Researcher: What surface of the target does this antibody Fv cover?

Modeller: A patch of helices and loops on a DNA-binding protein from Eubacteriales, mixing hydrophobic and charged side chains. Every structure and outcome here is inferred from computational prediction, not measured.

Researcher: The target is: MAAKAKINTARDLFYFSDDIMRITGFSQSKSYKIIKQMNKELEAQGKLTFEGRVSKRYFNERLGLDVDTRQKSRA

The starting design is: VH: QVQLQQSAAELARPGASVKMSCKASGYTFTTYLMHWIKQRPGQGLEWIGYIDLYFDDIEYNQKFRDKTTLTADKSSSTAYMQLSSLTSEDSAVYYCARQLNLRSPLDYWGQGTLVTVSA VL: QAVVTQESALTTSPGETVTLTCRSSTGAITDDSAPNWVQEKPDHLFTGLIGGTNKRAPGVPARFSGSLIGDKAALTITGAQTEDEAIYFCALLLRGSFVFGGGTKLTVL

A model of the two together, with the target as the first chain:
Amino acid sequence: MAAKAKINTARDLFYFSDDIMRITGFSQSKSYKIIKQMNKELEAQGKLTFEGRVSKRYFNERLGLDVDTRQKSRA
Amino acid sequence: QVQLQQSAAELARPGASVKMSCKASGYTFTTYLMHWIKQRPGQGLEWIGYIDLYFDDIEYNQKFRDKTTLTADKSSSTAYMQLSSLTSEDSAVYYCARQLNLRSPLDYWGQGTLVTVSA
Amino acid sequence: QAVVTQESALTTSPGETVTLTCRSSTGAITDDSAPNWVQEKPDHLFTGLIGGTNKRAPGVPARFSGSLIGDKAALTITGAQTEDEAIYFCALLLRGSFVFGGGTKLTVL
Repeated sequence: MAAKAKINTARDLFYFSDDIMRITGFSQSKSYKIIKQMNKELEAQGKLTFEGRVSKRYFNERLGLDVDTRQKSRA
Repeated sequence: QVQLQQSAAELARPGASVKMSCKASGYTFTTYLMHWIKQRPGQGLEWIGYIDLYFDDIEYNQKFRDKTTLTADKSSSTAYMQLSSLTSEDSAVYYCARQLNLRSPLDYWGQGTLVTVSA
Repeated sequence: QAVVTQESALTTSPGETVTLTCRSSTGAITDDSAPNWVQEKPDHLFTGLIGGTNKRAPGVPARFSGSLIGDKAALTITGAQTEDEAIYFCALLLRGSFVFGGGTKLTVL
């Protein structure tokens, strides 16, 4: 069955609840809570947000705050 | 320098309750899940549950739902687990371990708290 | 009730590649089961190695890798070292609950 609402730039810039579920393993309900909360944080910074999705950049930045990252200088 | 420091061993009688702690340092406490895991001698590991410190919601293994209470004090970066109505089957070492989300490693563990239940 | 099964023991030698497996009684393991691998060394020293099938924890050597092989989750140690002698547990997310396997004792001779 061919998909009619296929491929748009929203998937390139935003995570939806399904994406959050896949990345985090959380339920759909919790994934919506994460989106809503992160969008509240973005709105408090004066940024535009869209219901049901969250900026990939913001989500990844928040997710990466506690990731042990070793940056290697060019040898 | 992530560290999970657990409270000292507990000796308790059947029917009593104990409450143990897991003090976190070296990271942002509220961005991680805190899990609790039981290890009885020769029995391997059993998952008890976790508390989500960002949203304050809790998931329990159904086996432990009536046995355990998970709480936390965010101001002191300390998670707690209370065991109630103790029996000899509760004698074990109990661990806390952190996890960023359910698809991440349980990367750091506490040193364990030994609970001994004897008459 | 879900049972997670691991080899009880495996023996390898320094420099060899060894694969530990993890199987669920409820069916094939997929990424939705979020396989987690944990190392226990003497005196109850636990360290997380892998989560979400293949995501290495910070500081874990690259010789440790996680994957799905057939219906199982797998931990592969490529070029085993003597310090890798330990007990390895897998944990699977099954119906919202983590279930640990019985652990594999890896001996490196």

Numbering is sequential along each chain. Binder residues carry VH or VL; unlabelled residues are the target's. Would the first candidate, VH p.Tyr32Pro/p.Leu102Ile/p.Arg103Tyr, bind better or worse?

Modeller: VH Tyr32 touches Asp66, while VH Leu102 and VH Arg103 lie along Arg22 to Phe26, hydrogen-bonding to its backbone. Far worse, the prediction says. No reliable pose emerges, so no single mutation can be blamed.

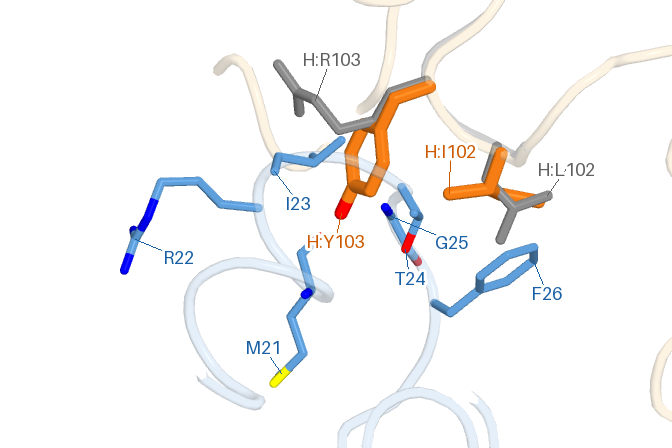
VH p.Leu102Ile/p.Arg103Tyr overlaid on the earlier pose near Arg22 to Phe26, with old side chains gray, new ones orange and target residues blue. Only one of the repeated predictions is pictured each time, with dashes for its possible hydrogen bonds; the text follows the consensus of the predictions, so the two can differ.

Researcher: Is VH p.Tyr54Glu an improvement or a regression?

Modeller: The tyrosine rests on Gln37 and hydrogen-bonds to Glu41. A large predicted regression. The binder's placement becomes uncertain, plausibly because Glu41 repels the new negative charge.

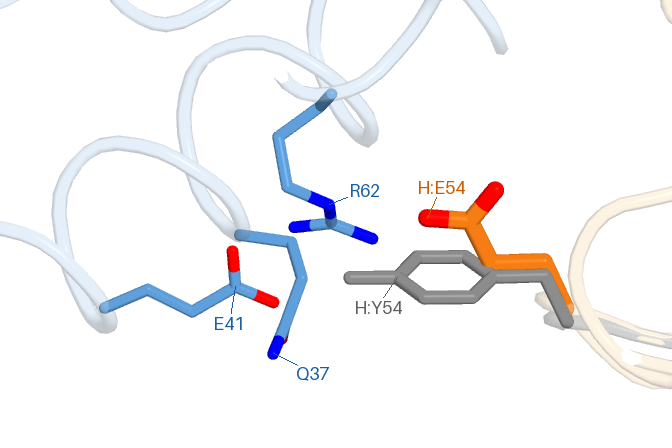
VH p.Tyr54Glu overlaid on the earlier pose near Gln37, Glu41 and Arg62.

Researcher: Should I worry that VH p.Leu102Asn might wreck binding?

Modeller: The leucine covers Gly25 and Phe26, and its backbone bonds to Thr24's. No, predicted binding is similar, so the starting design stays. The pose shifts, but asparagine keeps those contacts and hydrogen-bonds to Gly25's backbone, perhaps offsetting its lower hydrophobicity.

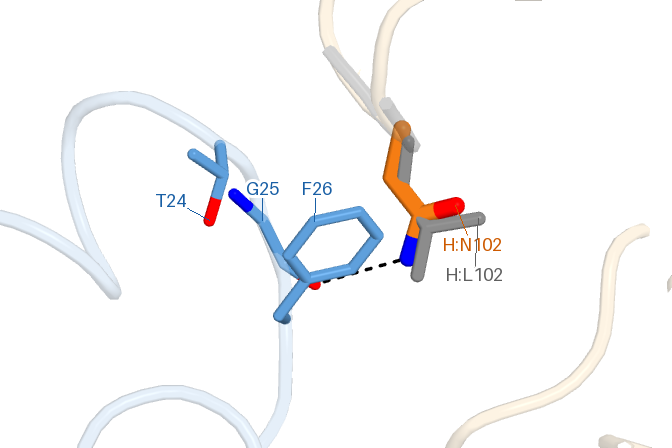
VH p.Leu102Asn beside Thr24, Gly25 and Phe26.

Researcher: Rate VL p.Pro58Asn: helps, hurts or neutral?

Modeller: The proline only grazes Asp68. Neutral in the prediction, and not kept. Asparagine finds no lasting contact, so little seems at stake.

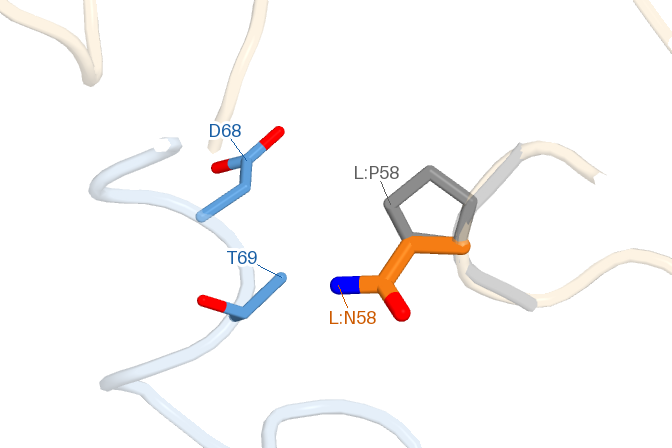
VL p.Pro58Asn near Asp68 and Thr69, with the old binder overlaid on the new pose.

Researcher: True or false: VH p.Tyr27Ile/p.Tyr54Trp/p.Asn101Arg strengthens binding.

Modeller: VH Tyr27 brushes Asp66, VH Tyr54 meets Gln37 and Glu41, and VH Asn101 sits against Thr24 and Phe26. False; predicted binding gets much weaker. Without a dependable pose, contacts cannot explain why.

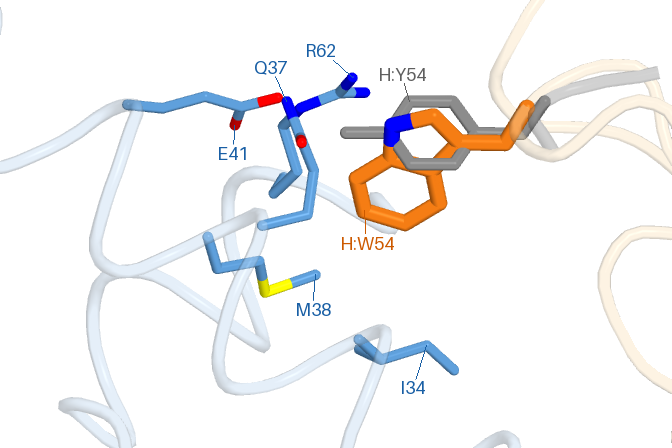
VH p.Tyr54Trp among Ile34, Gln37, Glu41 and Arg62.

Researcher: Better or worse after VH p.Tyr54Glu/p.Gln99Leu with VL p.Ser33Asp?

Modeller: Of these, only VH Tyr54 steadily contacts the target, at Gln37 and Glu41. Far worse, as modelled, with no settled pose. The glutamate was damaging alone and could suffice here.

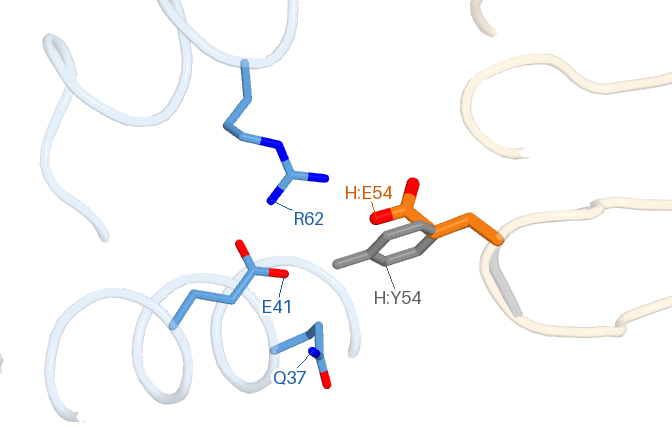
VH p.Tyr54Glu superposed on the earlier pose beside Gln37, Glu41 and Arg62.

Researcher: Is VH p.Tyr27Arg/p.Leu33Ile with VL p.Pro58Ile an improvement or a regression?

Modeller: VH Leu33 leans on Phe26; VH Tyr27 and VL Pro58 skim Asp66 and Asp68 respectively. A predicted regression. VH Arg27 grazes Glu61, VH Ile33 keeps Phe26 and VL Ile58 presses against Asp68. However, the pose shifts and VH Leu100 loses Leu63, a hydrophobic contact that may matter more.

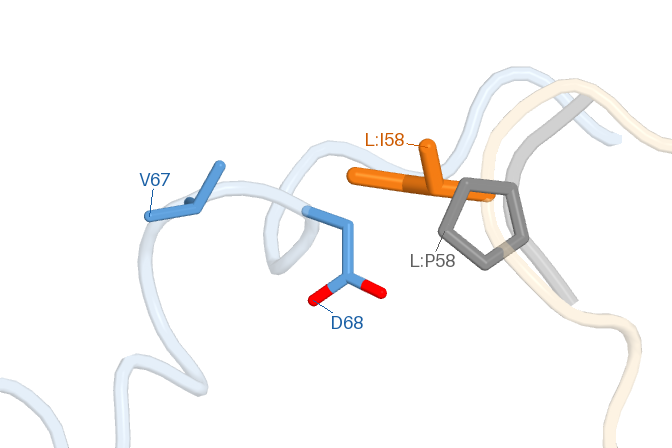
VL p.Pro58Ile beside Val67 and Asp68.

Researcher: I'm worried VH p.Asn101Phe might wreck binding. Should I be?

Modeller: The asparagine touches Thr24 and Phe26. No, binding is predicted to improve, making this the best design so far. Phenylalanine keeps both contacts and adds Ile23, Leu63 and Leu65, apparently filling a hydrophobic hollow that suits a small polar side chain poorly.

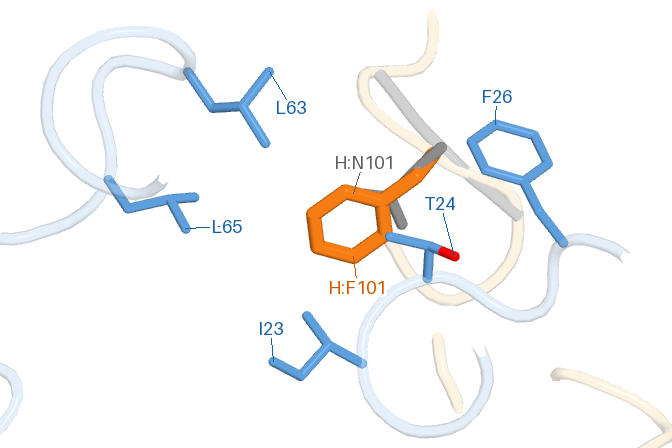
VH p.Asn101Phe among Ile23, Thr24, Phe26, Leu63 and Leu65.

Researcher: On that design, rate VH p.Thr31Val/p.Leu33Phe with VL p.Lys55Arg.

Modeller: VH Thr31 hydrogen-bonds to Arg62, VH Leu33 meets Phe26 and VL Lys55 brushes Ile23. It hurts predicted binding badly, leaving no trustworthy pose. Valine lacks threonine's hydroxyl and the new ring might crowd Phe26, but neither effect is isolated.

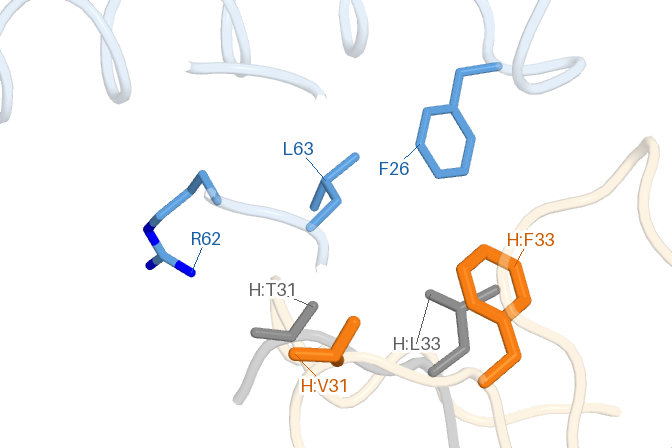
VH p.Thr31Val/p.Leu33Phe near Phe26, Arg62 and Leu63.

Researcher: True or false: VH p.Tyr54Lys strengthens binding.

Modeller: The tyrosine still contacts Gln37 and Glu41. False; computed binding weakens. Lysine keeps Gln37 and forms a salt bridge with Glu41, but sits near positive Arg62. With both charges nearby, this site probably prefers an uncharged residue.

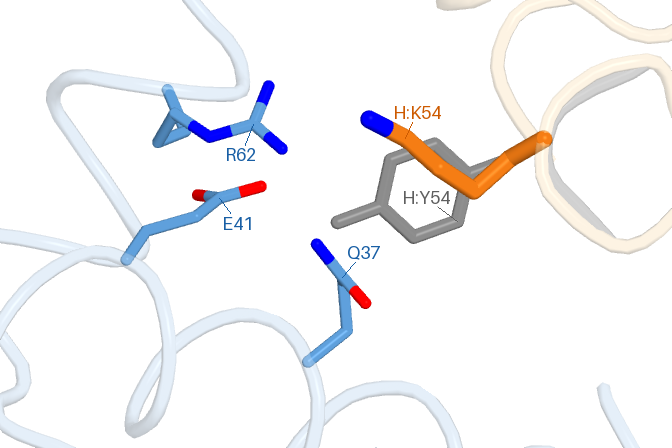
VH p.Tyr54Lys near Gln37, Glu41 and Arg62, with the old binder overlaid on the new pose.

Researcher: Would the candidate VH p.Tyr54Glu/p.Phe55Tyr/p.Phe101Asn bind better or worse?

Modeller: VH Tyr54 bonds to Glu41, VH Phe55 lies across Lys30, Lys33, Ile34 and Gln37, and VH Phe101 fills the hollow. Far worse, by prediction, and the pose is unresolved. Repeating the glutamate while undoing the earlier gain probably accounts for it.

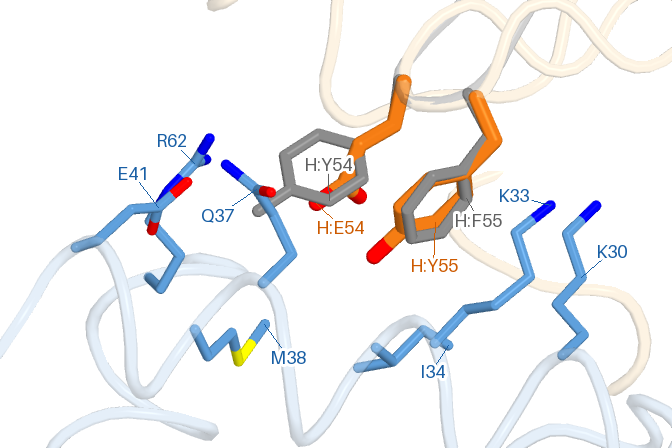
VH p.Tyr54Glu/p.Phe55Tyr overlaid on the earlier pose near Lys33, Ile34, Gln37 and Glu41.

Researcher: Is VH p.Tyr50Trp/p.Tyr54Leu/p.Arg103Lys an improvement or a regression?

Modeller: VH Tyr50 grazes Lys30, VH Tyr54 meets Gln37 and Glu41, and VH Arg103 holds the backbone of Arg22 and Thr24. A predicted improvement, and all three carry forward. Tryptophan settles against Lys30, lysine preserves the arginine's contacts, and leucine just skims Gln37 and Arg62. The Glu41 bond thus seems dispensable, though no one mutation can take the credit.

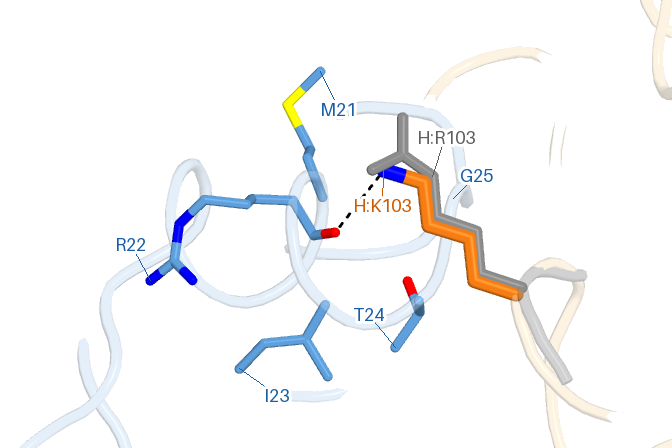
VH p.Arg103Lys beside Arg22, Thr24 and Gly25.

Researcher: Should I worry about VH p.Leu102Ser?

Modeller: The leucine bonds to Thr24's backbone and covers Gly25 and Phe26. Yes, binding is predicted to worsen. Serine keeps Thr24 and Gly25 but loses Phe26, and VH Trp50 leaves Lys30. Asparagine retained Phe26, so reach may matter more than polarity.

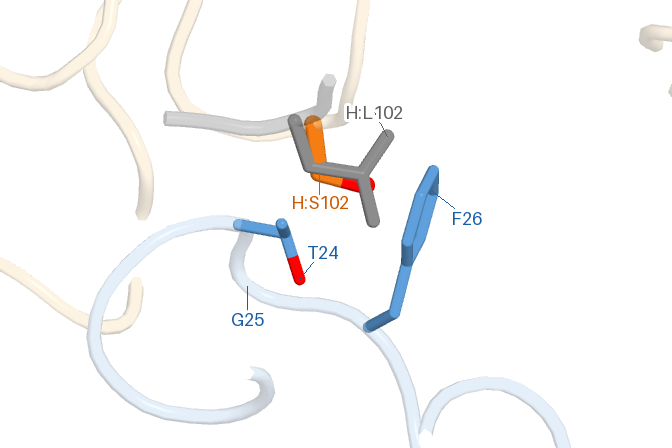
VH p.Leu102Ser beside Thr24, Gly25 and Phe26.

Researcher: Rate VH p.Phe101Leu: helps, hurts or neutral?

Modeller: The ring spans Ile23, Thr24, Phe26, Leu63 and Leu65. It hurts, as modelled. Leucine reaches only Thr24 and Leu65, suggesting the hollow needs bulk as well as hydrophobicity.

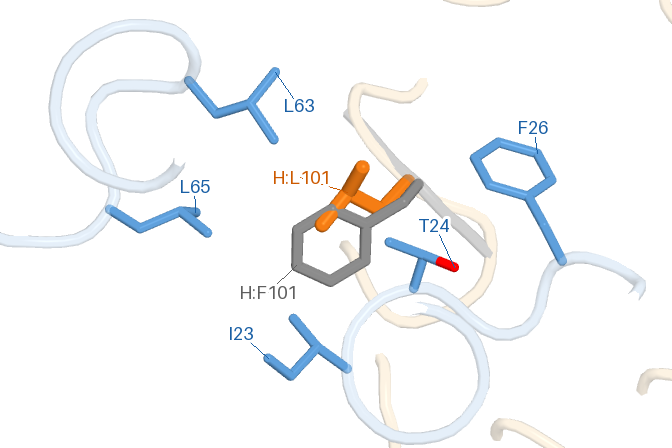
VH p.Phe101Leu among Ile23, Thr24, Phe26, Leu63 and Leu65.

Researcher: True or false: VH p.Leu33Ile/p.Asp57Leu/p.Leu100Arg strengthens binding.

Modeller: VH Leu33 touches Phe26, VH Asp57 forms salt bridges with Lys30 and Lys33, and VH Leu100 meets Leu63. False; expected binding is much weaker, with no credible pose. Removing the acid or putting a charge against Leu63 could each contribute.

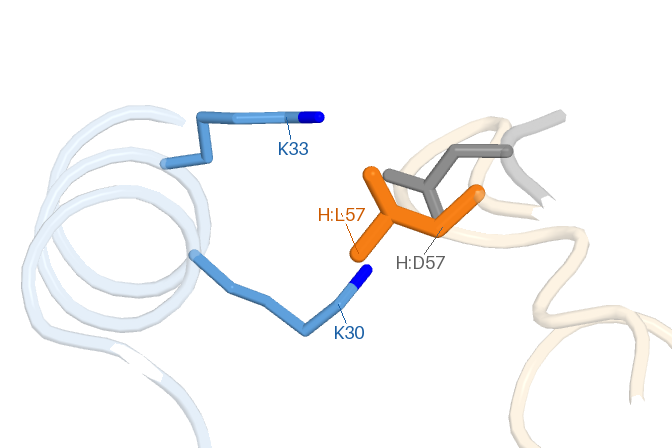
VH p.Asp57Leu overlaid on the earlier pose near Lys30 and Lys33.

Researcher: Better or worse after VH p.Leu33Gly/p.Phe55Leu/p.Asp57Ser?

Modeller: VH Leu33 meets Phe26, VH Phe55 covers Lys33, Ile34 and Gln37, and VH Asp57 pairs with Lys30 and Lys33. Worse, the prediction suggests. Glycine loses Phe26, leucine keeps the ring's contacts and adds Lys30, and serine only hydrogen-bonds to Lys30. New packing of VH Trp50 against Phe26 and VH Asp52 against Lys30 apparently cannot cover the losses.

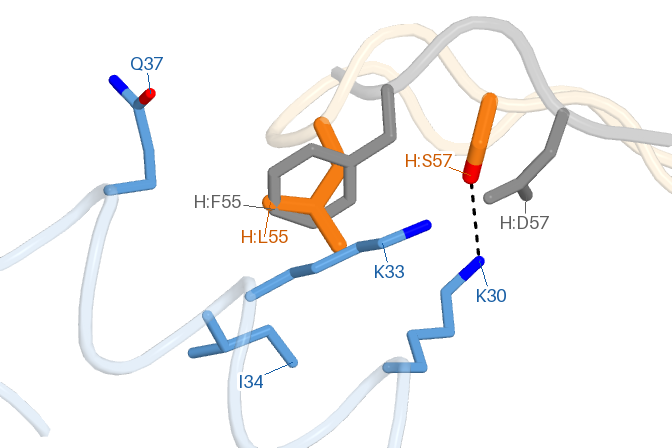
VH p.Phe55Leu/p.Asp57Ser near Lys30, Lys33, Ile34 and Gln37.

Researcher: Is VH p.Trp50Tyr/p.Asp52Pro/p.Leu102Phe an improvement or a regression over the best design so far?

Modeller: VH Trp50 rests on Lys30, VH Asp52 forms a salt bridge with it, and VH Leu102 lies along Thr24 to Phe26. A predicted improvement, and all three are kept. Phenylalanine retains the leucine's contacts, tyrosine grazes Lys30 and proline has no steady partner. Elsewhere, VH Thr30 bonds to Arg62, VH Leu54 gains Ile34, VH Phe55 trades Gln37 for Phe26, and VH Asp57 loses its Lys30 bridge. This wider repacking may explain the gain.

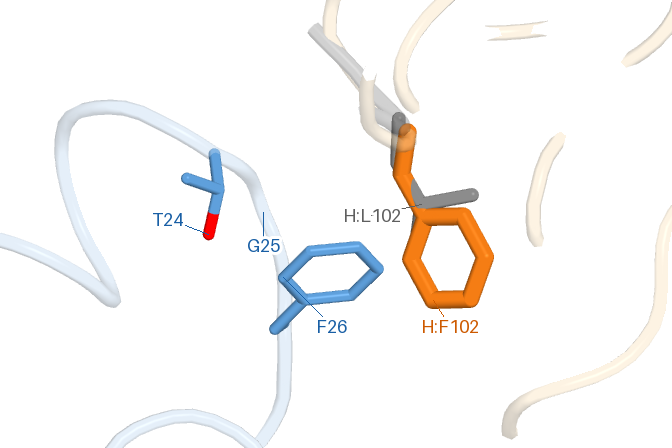
VH p.Leu102Phe beside Thr24, Gly25 and Phe26.

Researcher: Should I worry that VH p.Thr30Ile might wreck binding?

Modeller: The threonine hydrogen-bonds to Arg62. Yes, predicted binding worsens. Isoleucine merely brushes Arg62, and VH Leu54 loses Ile34, so the hydroxyl probably helps seat this side of the binder.

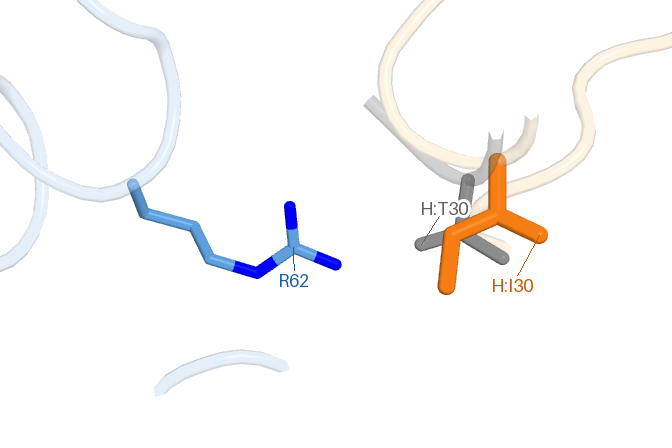
VH p.Thr30Ile beside Arg62.

Researcher: Which design is best overall?

Modeller: The one carrying VH p.Asp52Pro/p.Tyr54Leu/p.Asn101Phe/p.Leu102Phe/p.Arg103Lys, with VL unchanged. Its interface is confidently modelled, and its predicted binding is far better than the start's. Its sequence is: VH: QVQLQQSAAELARPGASVKMSCKASGYTFTTYLMHWIKQRPGQGLEWIGYIPLLFDDIEYNQKFRDKTTLTADKSSSTAYMQLSSLTSEDSAVYYCARQLFFKSPLDYWGQGTLVTVSA VL: QAVVTQESALTTSPGETVTLTCRSSTGAITDDSAPNWVQEKPDHLFTGLIGGTNKRAPGVPARFSGSLIGDKAALTITGAQTEDEAIYFCALLLRGSFVFGGGTKLTVL

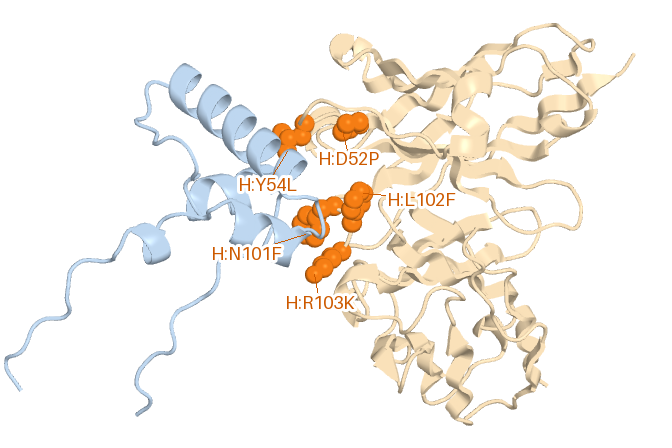
The final complex, with the target pale blue, the binder pale orange and side chains differing from the start as orange spheres.

Researcher: So what does this target want from a binder?

Modeller: The predictions favor an interface carried by VH. They want a large aromatic at VH 101 among Ile23, Phe26, Leu63 and Leu65, a side chain at VH 102 that reaches Phe26, and lysine or arginine at VH 103, with the last two positions bonding to Thr24's backbone. Around these, they favor hydrophobic residues at VH 33, 55 and 100, hydroxyls at VH 30 and probably VH 31 for Arg62, and acids facing the lysines, as VH Asp57 faces Lys33 and VH Glu59 faces Lys30. Several of those preferences rest only on contacts or combined mutations. The clearest things to avoid are either charge at VH 54, a smaller residue at VH 101, one as short as serine at VH 102, and losing the hydroxyl at VH 30.